Redesigning an antibody Fv against the acyl carrier protein of Burkholderiaceae

The surface covered in this example is a mixed one: a patch of nonpolar side chains on neighboring helices, with acidic residues on one side and a run of basic residues on the other. It belongs to an acyl carrier protein from Burkholderiaceae, one of the small proteins that ferry growing acyl chains between enzymes. The binder is an antibody Fv, with its heavy chain called HC and its light chain LC. Every structure and every outcome described here was computed, and nothing was measured. Residues are counted sequentially along each chain shown.

Target sequence: MQTQATSLAQPLDADVRELFATLLGLAPHEIGDDQDFFELGGDSLLVIKLVARIRRKLGVELAPGDVFDHPSVASLSALLAARQGA
Parent sequence at the outset: VH: EVQLVESGGGVVQPGRSLRLSCAASGFTFSSHSMHWVRQAPGKGLEWVAVITSSGNQKYYADSVKGRFTISRDNSKSTLYLQMNNLRAEDTAVYYCARLLEFIKLSSGLTFALFSYWGQGTLVTVSS VL: QSVLTQPPSVSAAPGQKVTISCSGSSSNDGFFLVSWYQQLPGTAPKLLIYDNSNRASGIPDRFSGSKSGTSATLGITGLQTGDEADYYCGTFDTDNDQLVFGGGTKLTVL

In silico complex, binder last:
Amino acid sequence: MQTQATSLAQPLDADVRELFATLLGLAPHEIGDDQDFFELGGDSLLVIKLVARIRRKLGVELAPGDVFDHPSVASLSALLAARQGA
Amino acid sequence: EVQLVESGGGVVQPGRSLRLSCAASGFTFSSHSMHWVRQAPGKGLEWVAVITSSGNQKYYADSVKGRFTISRDNSKSTLYLQMNNLRAEDTAVYYCARLLEFIKLSSGLTFALFSYWGQGTLVTVSS
Amino acid sequence: QSVLTQPPSVSAAPGQKVTISCSGSSSNDGFFLVSWYQQLPGTAPKLLIYDNSNRASGIPDRFSGSKSGTSATLGITGLQTGDEADYYCGTFDTDNDQLVFGGGTKLTVL
Repeated sequence: MQTQATSLAQPLDADVRELFATLLGLAPHEIGDDQDFFELGGDSLLVIKLVARIRRKLGVELAPGDVFDHPSVASLSALLAARQGA
Repeated sequence: EVQLVESGGGVVQPGRSLRLSCAASGFTFSSHSMHWVRQAPGKGLEWVAVITSSGNQKYYADSVKGRFTISRDNSKSTLYLQMNNLRAEDTAVYYCARLLEFIKLSSGLTFALFSYWGQGTLVTVSS
Repeated sequence: QSVLTQPPSVSAAPGQKVTISCSGSSSNDGFFLVSWYQQLPGTAPKLLIYDNSNRASGIPDRFSGSKSGTSATLGITGLQTGDEADYYCGTFDTDNDQLVFGGGTKLTVL
């Protein structure tokens, strides 16, 4: 009776990594947690698309500057968790 | 000082091709996405195309898809627009534009769209 | 392709205030990161406002921007004859991965 599948929030790291992969044209395994989006080939256009995708998929409003300040999967995921009210 | 200088405009007949160039200087060209924007005589601005800093992704306005190709040579700091199967409605001044501008605010870094523009090159498509 | 709607013209006397509207579709998904450009006669456009409300470097504070829903507004106070120009809004259409401009507004300072 208590063995219900527990609904866990998807790790933000997995969502952010998928967005990086799609926008950069890389496989997810090519993206390290601490690798800088811009070192991986990101630019201002891809930042704008990333911000828009995060708003749509995760419901979090970001400014483009937030990506410059938190440019990795790990750092951006931490910012998103903080803004979702963690 | 940032400079963007377009060239390659001229008068061509419908159905013909033309290649535009934009020579960039005063900034690290390979770090910025680059755009083409056009303006028909007496009309408003129309975005045409964008290419990412690496050249890996390109996007086009519906009006030019399949006819125009944006490209770049980062070793020459040069942006290109190959325009095929030109039509009368392609007649315009074509601007090269740089999107990214890092502006330091008291609240942190930010950036702006279309922060630097060239002076344009005129393309006239007429029979 | 998406079109942003602006009034074709506005006018006011020197020292007065005007607003210029920019309206998107009924969907909000592609109407964010609004920018405003000034185009003086015979010149390339110049960025005034980016990211809805931030002034570009060197732009005086009598220029302001705001956004609400599918509408954005450029405000210009203390009008000067040198403000006579065409004004365009721009935004990134996230549904179509395209940048779009409004049709432009001619400002006349009487």

On the target, Leu45, Ile48, Pro64 and Phe68 formed the nonpolar center. Asp43 lay in a loop at one edge, and Lys49, Arg53 and Arg55 lined the other. HC covered the center with Val50, Tyr59, Leu99, Phe102 and Phe111, while HC Ser53 hydrogen-bonded to Asp43. LC added Phe32, Leu33 and Phe92, and its Asp97 formed salt bridges with Lys49 and Arg53.

1. The first mutant carried three HC swaps, Ser33Phe, Leu100Asn and Phe102Leu. In the parent sequence, Ser33 only grazed the target's Asp43 and Leu45, Leu100 lay against Ser44, and Phe102 lay against Phe68. Together the swaps were predicted to diminish binding severely, and the parent sequence was kept. The model could no longer place the binder with confidence, so there were no new contacts to read. Asn is more polar than Leu, and Leu lacks the ring of Phe, which may have weakened the nonpolar center, but the three effects cannot be separated.

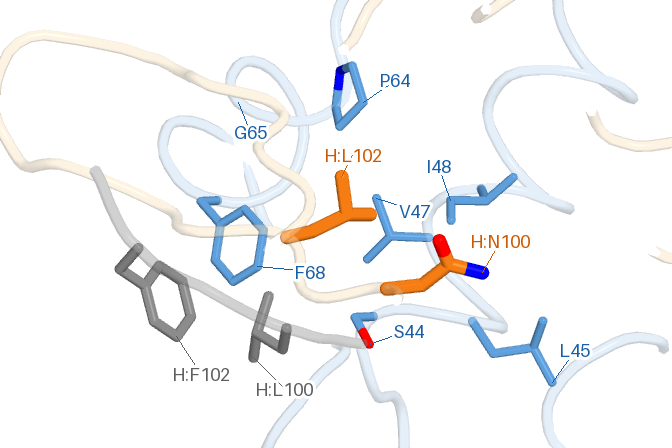
HC Phe102Leu and Leu100Asn, with the mutant laid onto the parent's pose: old side chains gray, new ones orange, and the target's Ser44, Leu45, Val47, Ile48, Pro64, Gly65 and Phe68 blue. Only one of the repeated predictions is pictured each time, with dashes for its possible hydrogen bonds; the discussion ignores those that don't recur across predictions.

2. Next came a single swap, HC Phe102Tyr, at the residue that had rested on the target's Phe68. The mutant was predicted to bind far more strongly, and it became the new parent sequence. Tyr102 touched Ile48 and Pro64 as well as Phe68, and its backbone hydrogen-bonded to Ser44. Nearby, HC Tyr59 gave up Leu45 for a hydrogen bond with Lys49, and LC Asp29 formed a salt bridge with Arg56. Tyr probably suited this spot because it keeps an aromatic ring for the nonpolar patch while adding a polar group that tolerates the edge of an interface.

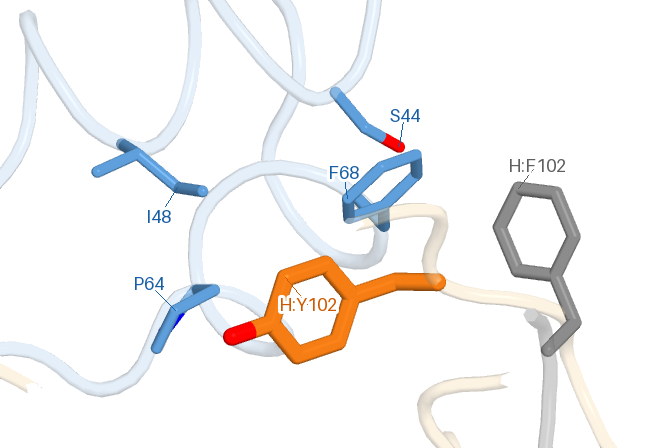
HC Phe102Tyr beside the target's Ser44, Ile48, Pro64 and Phe68.

3. Two HC swaps followed, Ser33Trp and Gln57Glu. Ser33 had hydrogen-bonded to Asp43 and touched Leu45, and the side chain of Gln57 had hydrogen-bonded to the backbone of Leu23. The pair was predicted to destabilize the complex greatly, so the parent sequence stood. Trp33 still met Asp43 and Leu45, but Glu57 held nothing steadily. The whole pose shifted, and HC Ser53 lost its hydrogen bonds to Asp43. The bulk of Trp may have forced that shift, though Glu57 could have contributed.

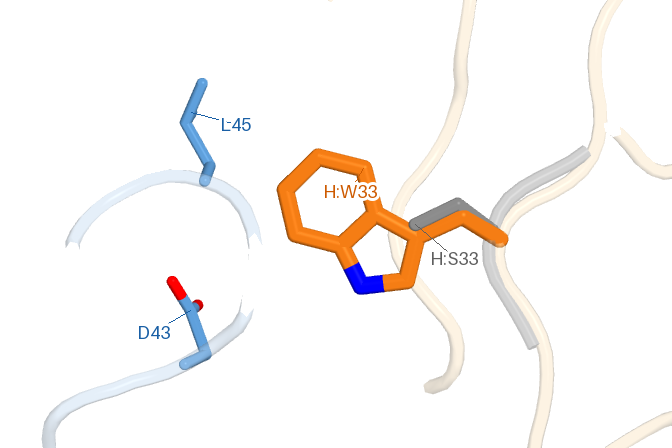
HC Ser33Trp near the target's Asp43 and Leu45, with the old binder laid onto the new pose.

4. In LC, Asp97Glu lengthened an acidic side chain that had formed a salt bridge with the target's Lys49. Predicted affinity was lower, and the mutant was not carried forward. Yet Glu97 reached more partners than Asp97 had: it formed salt bridges with Lys49, Arg53 and Arg56, and its backbone hydrogen-bonded to Lys49. The contacts therefore do not explain the result. One possibility is that the longer, more flexible side chain paid a cost that a contact list does not show.

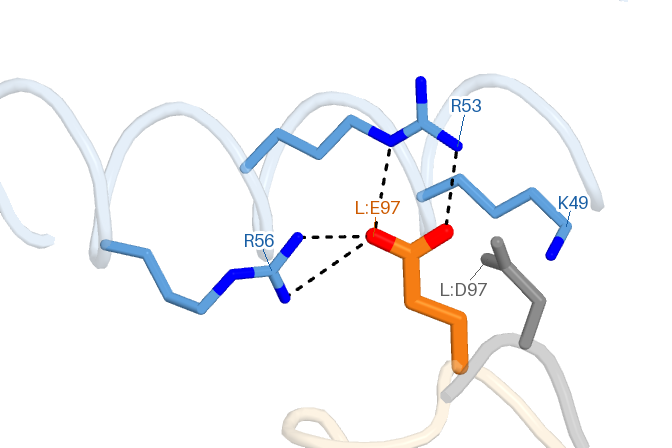
LC Asp97Glu among the target's Lys49, Arg53 and Arg56, with the old binder laid onto the new pose.

5. The next mutant combined HC Tyr59His, Tyr102Phe and Phe111Leu. Tyr59 had hydrogen-bonded to Lys49, Tyr102 had held Ser44 through its backbone while covering Ile48, Pro64 and Phe68, and Phe111 had lain against Gly65 and Phe68. The combination was predicted to diminish binding, leaving the parent sequence in place. His59 kept the bond to Lys49, and Leu111 moved to Ile48 and Pro64. Phe102 turned to Phe38, Ser44 and Val47, losing its backbone hydrogen bond. Without a hydroxyl, the ring may have favored a more nonpolar pocket, but no single swap can be held responsible.

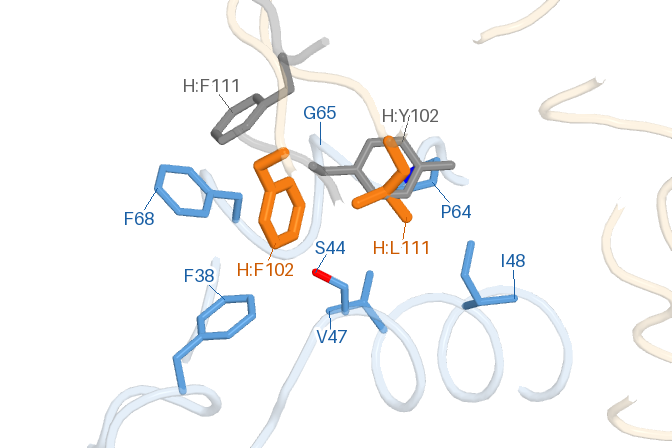
HC Tyr102Phe and Phe111Leu with the target's Phe38, Ser44, Val47, Ile48, Pro64, Gly65 and Phe68.

6. Three swaps were then spread over both chains: HC Ser33Ala, HC Lys104Arg and LC Phe31His. Ser33 had hydrogen-bonded to Asp43 and touched Leu45, Lys104 had come only marginally near Asp69, and Phe31 had held nothing steadily. This mutant was predicted to stabilize the complex, and it became the parent sequence. Ala33 kept Leu45 but lost the bond to Asp43. Arg104 formed a salt bridge with Asp69, while His31 lay against Arg55 and hydrogen-bonded to Glu61. The new charged and polar pairings plausibly outweighed the lost bond, although the swaps were never tested apart.

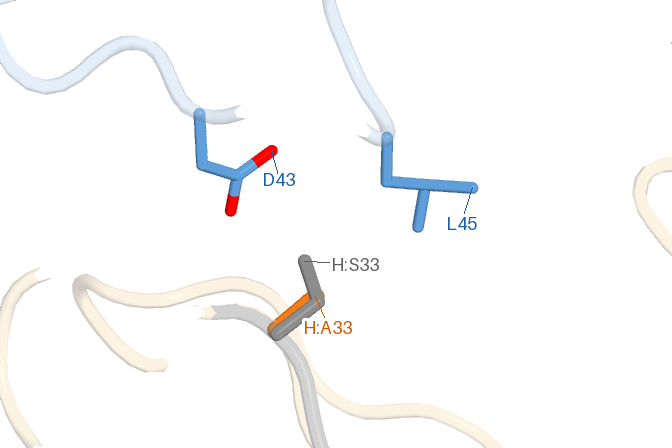
HC Ser33Ala near the target's Asp43 and Leu45.

7. HC Arg104Lys was joined by LC Asn28His and Leu33Phe. Arg104 had its salt bridge with Asp69. Asn28 touched Ala52 and hydrogen-bonded to Arg55 through both side chain and backbone, and Leu33 rested on Pro64. Predicted affinity fell, and the parent sequence was retained. Lys104 and His28 had no lasting contact with the target, Phe33 stayed on Pro64, and LC Asp29 lost its salt bridge with Arg56. Losing several polar contacts at once fits the decline, but the blame cannot be divided among the swaps.

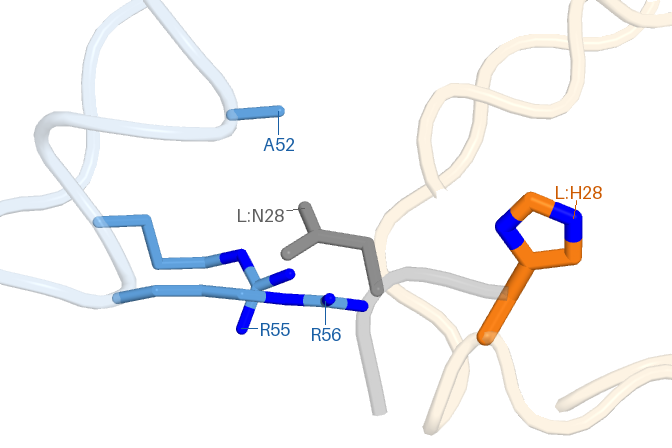
LC Asn28His with the target's Ala52, Arg55 and Arg56.

8. LC Asn28Ser tested that light-chain position alone, where Asn28 touched Ala52 and hydrogen-bonded to Arg55. The swap was predicted to leave binding essentially unchanged, and the parent sequence stayed. Ser28 made no steady contact at all. The bonds of Asn28 to Arg55 thus seemed to add little net benefit, perhaps because a small polar residue is equally at ease in water.

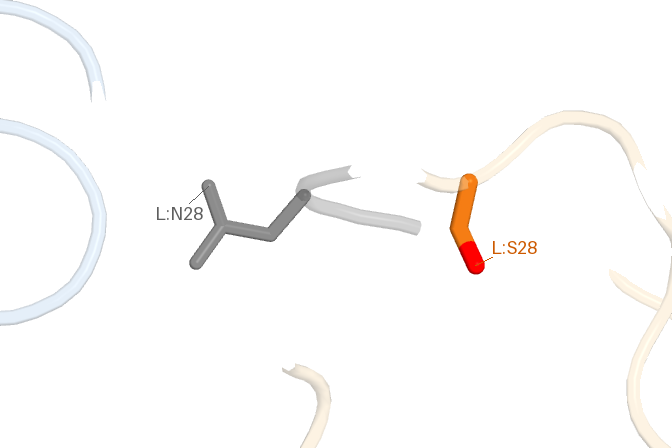
LC Asn28Ser, with the old binder laid onto the new pose and no target residue close enough to be drawn.

9. HC Asn56Asp and Tyr102Asp were combined with LC Phe92Ser. Asn56 had grazed Leu24, Tyr102 had covered Ile48, Pro64 and Phe68 with its backbone bonded to Ser44, and Phe92 had lain against Leu45 and Lys49. The mutant was predicted to bind far more weakly and was set aside. The model found no reliable placement for it. Asp carries a charge and Ser offers little nonpolar surface, so both suit a nonpolar patch poorly, but the three swaps remain entangled.

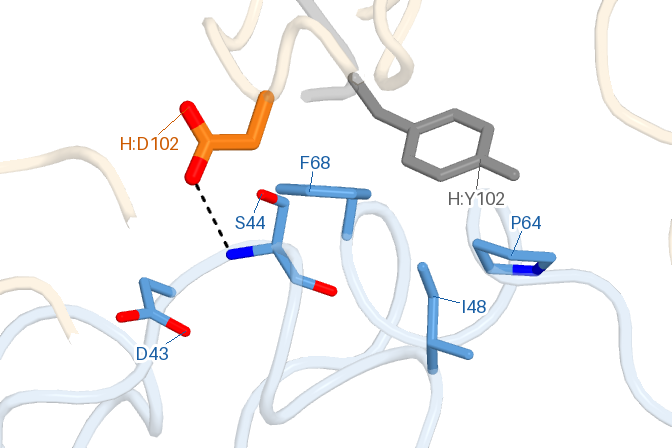
HC Tyr102Asp near the target's Asp43, Ser44, Ile48, Pro64 and Phe68.

10. Two polar contacts were removed together by HC Tyr59Leu and Arg104Gly: the hydrogen bond from Tyr59 to Lys49 and the salt bridge from Arg104 to Asp69. Even so, predicted affinity was about level, and the parent sequence remained. Leu59 came only slightly near Lys49, and Gly104 touched nothing steadily. Meanwhile HC Ser53 gained a hydrogen bond to the backbone of Gly41, and Asn56 gained bonds to the backbones of Leu23 and Leu24. These may have offset the losses.

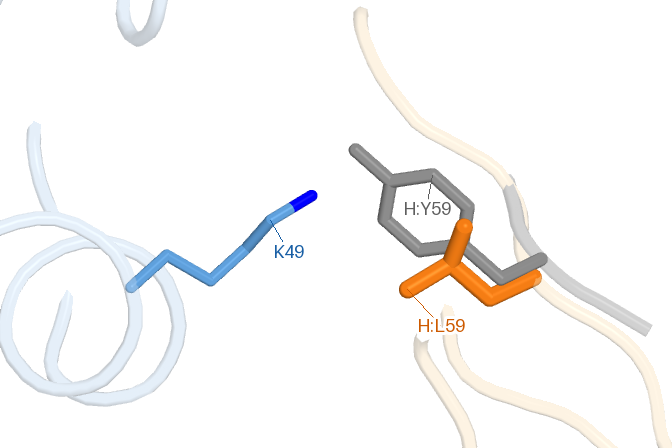
HC Tyr59Leu beside the target's Lys49.

11. HC Ser53Lys was paired with LC Leu33Ile. Ser53 had lain against Asp43 and hydrogen-bonded to it through both side chain and backbone, and Leu33 had rested on Pro64. The pair was predicted to destabilize the complex severely, so neither swap was kept. Lys53 in fact gained contacts, with hydrogen bonds to the backbones of Phe38 and Gly42, while Ile33 lost Pro64. HC Ala33 also came away from Leu45. A long side chain may be too large for the place of a small Ser, though the loss at LC 33 could also matter.

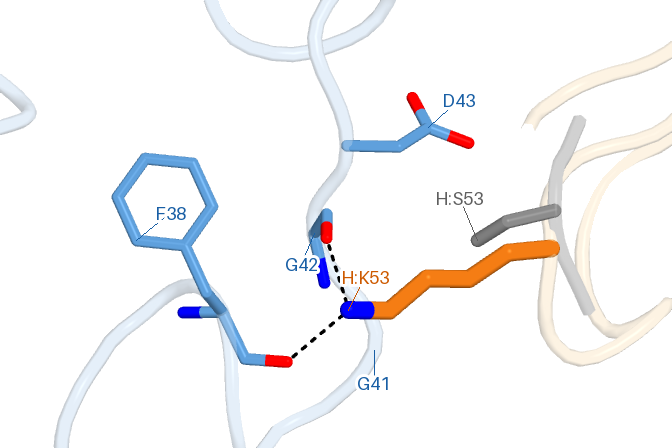
HC Ser53Lys with the target's Phe38, Gly41, Gly42 and Asp43.

12. HC Thr52His replaced a small residue that had touched Leu46. This mutant was predicted to diminish binding, and the parent sequence held. His52 itself did more than Thr52, hydrogen-bonding to Asp43 and lying against both Leu45 and Leu46. Its neighbors did less: Val50 lost Leu45, Ser53 lost its side-chain bond to Asp43, and Tyr59 lost Lys49. The larger ring probably crowded them.

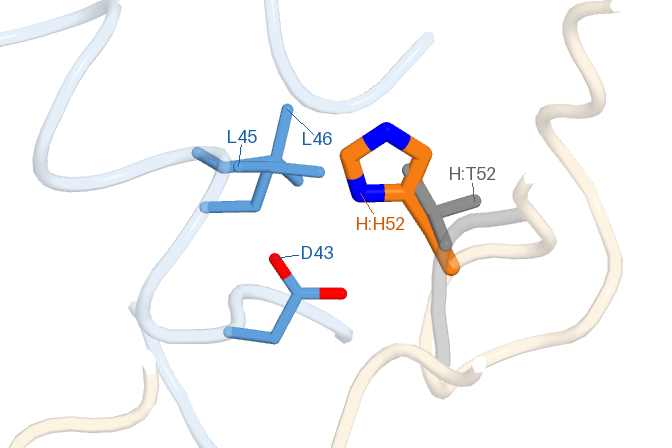
HC Thr52His near the target's Asp43, Leu45 and Leu46.

13. HC His32Ser and Ser54Thr altered two residues that had no steady contact with the target. Predicted affinity was higher, and this mutant became the parent sequence. Ser32 merely approached Asp43, while Thr54 settled against Gly41. Nearby, HC Asn56 hydrogen-bonded to the backbone of Leu24 and Gln57 to Lys49, whereas HC Glu101 lost its bond to Ser44. The extra methyl group of Thr may have helped fill the space beside Gly41, but the two swaps were not separated.

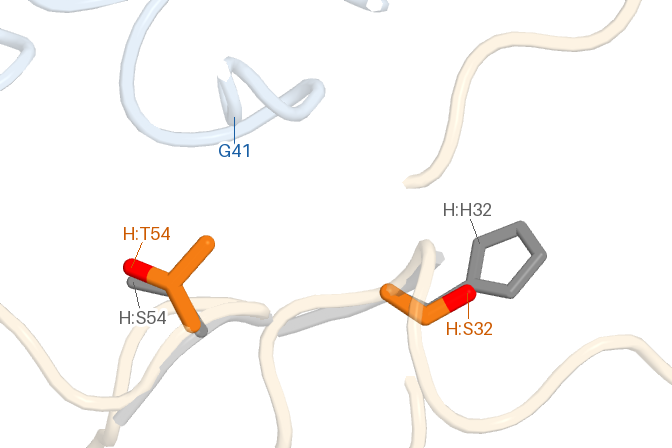
HC Ser54Thr and His32Ser, with the target's Gly41.

14. HC Ser53His returned to a position where Ser now hydrogen-bonded to the backbone of Gly41 and, through side chain and backbone, to Asp43. On its own, the swap was predicted to diminish binding drastically, and it was not adopted. His53 touched Gly41, Gly42 and Asp43 and kept a side-chain bond to Asp43, but the other two hydrogen bonds were gone. Thr54 also left Gly41, and Ala33 left Leu45. Size is again the likely problem, since His could still bond to Asp43.

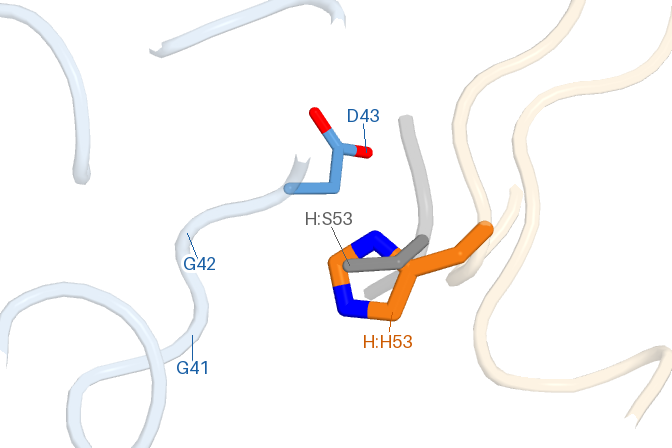
HC Ser53His with the target's Gly41, Gly42 and Asp43.

15. LC Asp95Phe exchanged an acidic residue, which formed a salt bridge with Arg56, for an aromatic one. The mutant was predicted to bind about as well as the parent sequence, which was kept. Phe95 lay against Arg56 instead. LC Thr94 gained a hydrogen bond to Arg56, while Asn28 lost its bonds to Arg55 and Asp29 its salt bridge with Arg56. An aromatic ring can pack favorably against a positive charge, which may have made up for the lost pairing.

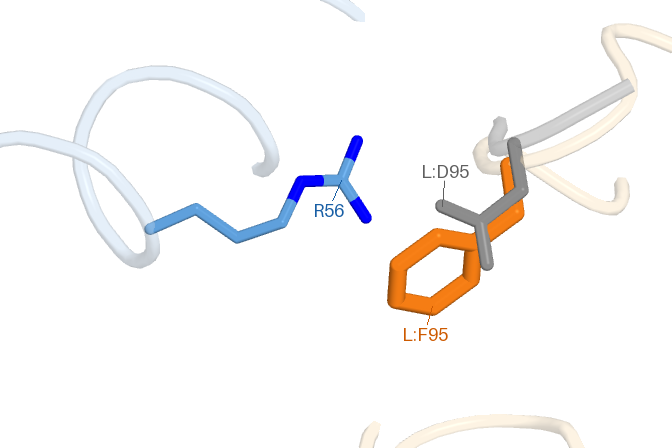
LC Asp95Phe beside the target's Arg56.

16. HC Phe111Leu was combined with LC Leu33His. Phe111 had lain against Gly65 and Phe68, and Leu33 against Pro64. No real change in affinity was predicted, and the parent sequence was not replaced. Leu111 rested on Pro64 and Phe68, while His33 had no steady contact. LC His31 lost its bond to Glu61, and HC Asn56 gained one to the backbone of Leu23. Leu is nonpolar like Phe, so it could plausibly still serve this patch.

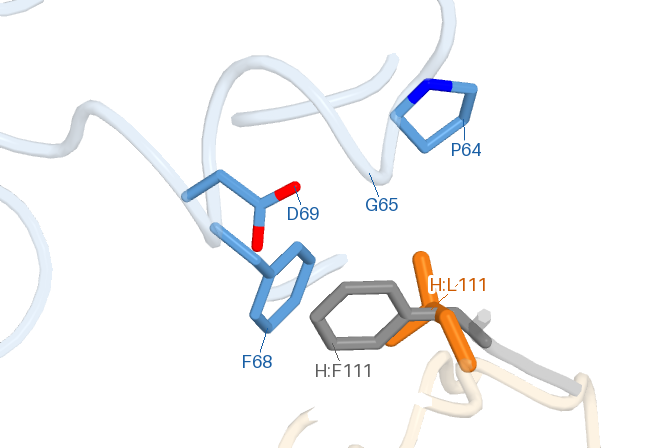
HC Phe111Leu near the target's Pro64, Gly65, Phe68 and Asp69.

The best design overall was therefore the mutant with HC His32Ser and Ser54Thr, built on the earlier gains. It differed from the outset by HC His32Ser, Ser33Ala, Ser54Thr, Phe102Tyr and Lys104Arg and by LC Phe31His, and its predicted binding was far stronger.

Final sequence: VH: EVQLVESGGGVVQPGRSLRLSCAASGFTFSSSAMHWVRQAPGKGLEWVAVITSTGNQKYYADSVKGRFTISRDNSKSTLYLQMNNLRAEDTAVYYCARLLEYIRLSSGLTFALFSYWGQGTLVTVSS VL: QSVLTQPPSVSAAPGQKVTISCSGSSSNDGHFLVSWYQQLPGTAPKLLIYDNSNRASGIPDRFSGSKSGTSATLGITGLQTGDEADYYCGTFDTDNDQLVFGGGTKLTVL

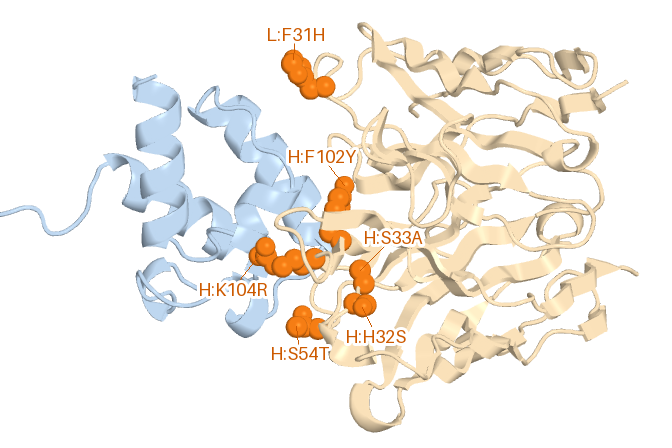
The whole final complex, with the target pale blue, the binder pale orange and the side chains that differ from the outset shown as orange spheres.

What this target wants from a binder, as far as the predictions go, is an aromatic side chain at its nonpolar center and small residues beside its acidic loop. HC 102 carried the center, facing Ile48, Pro64 and Phe68. Tyr was clearly favored over Phe there, while Leu and Asp appeared only in combinations that failed badly. HC 111 seemed to need a nonpolar residue, with Leu a possible stand-in for Phe. Beside Asp43 and Gly41, the predictions favored Ser at HC 53 and Thr at HC 52. His was unfavorable at both, and Lys at HC 53 failed in company. Ala at HC 33 and Thr at HC 54 came with gains, whereas Phe and Trp at HC 33 came with heavy losses, all in combinations. Facing the basic residues, Asp at LC 97 was preferred to Glu, so a longer acid that reaches more charges is not automatically better. LC 28 and LC 95 tolerated change, and the contacts of HC 59 and HC 104 could be lost together without a predicted penalty. The predictions advise keeping the center aromatic, keeping the loop side small, and judging a swap by what its neighbors lose as well as by what it gains.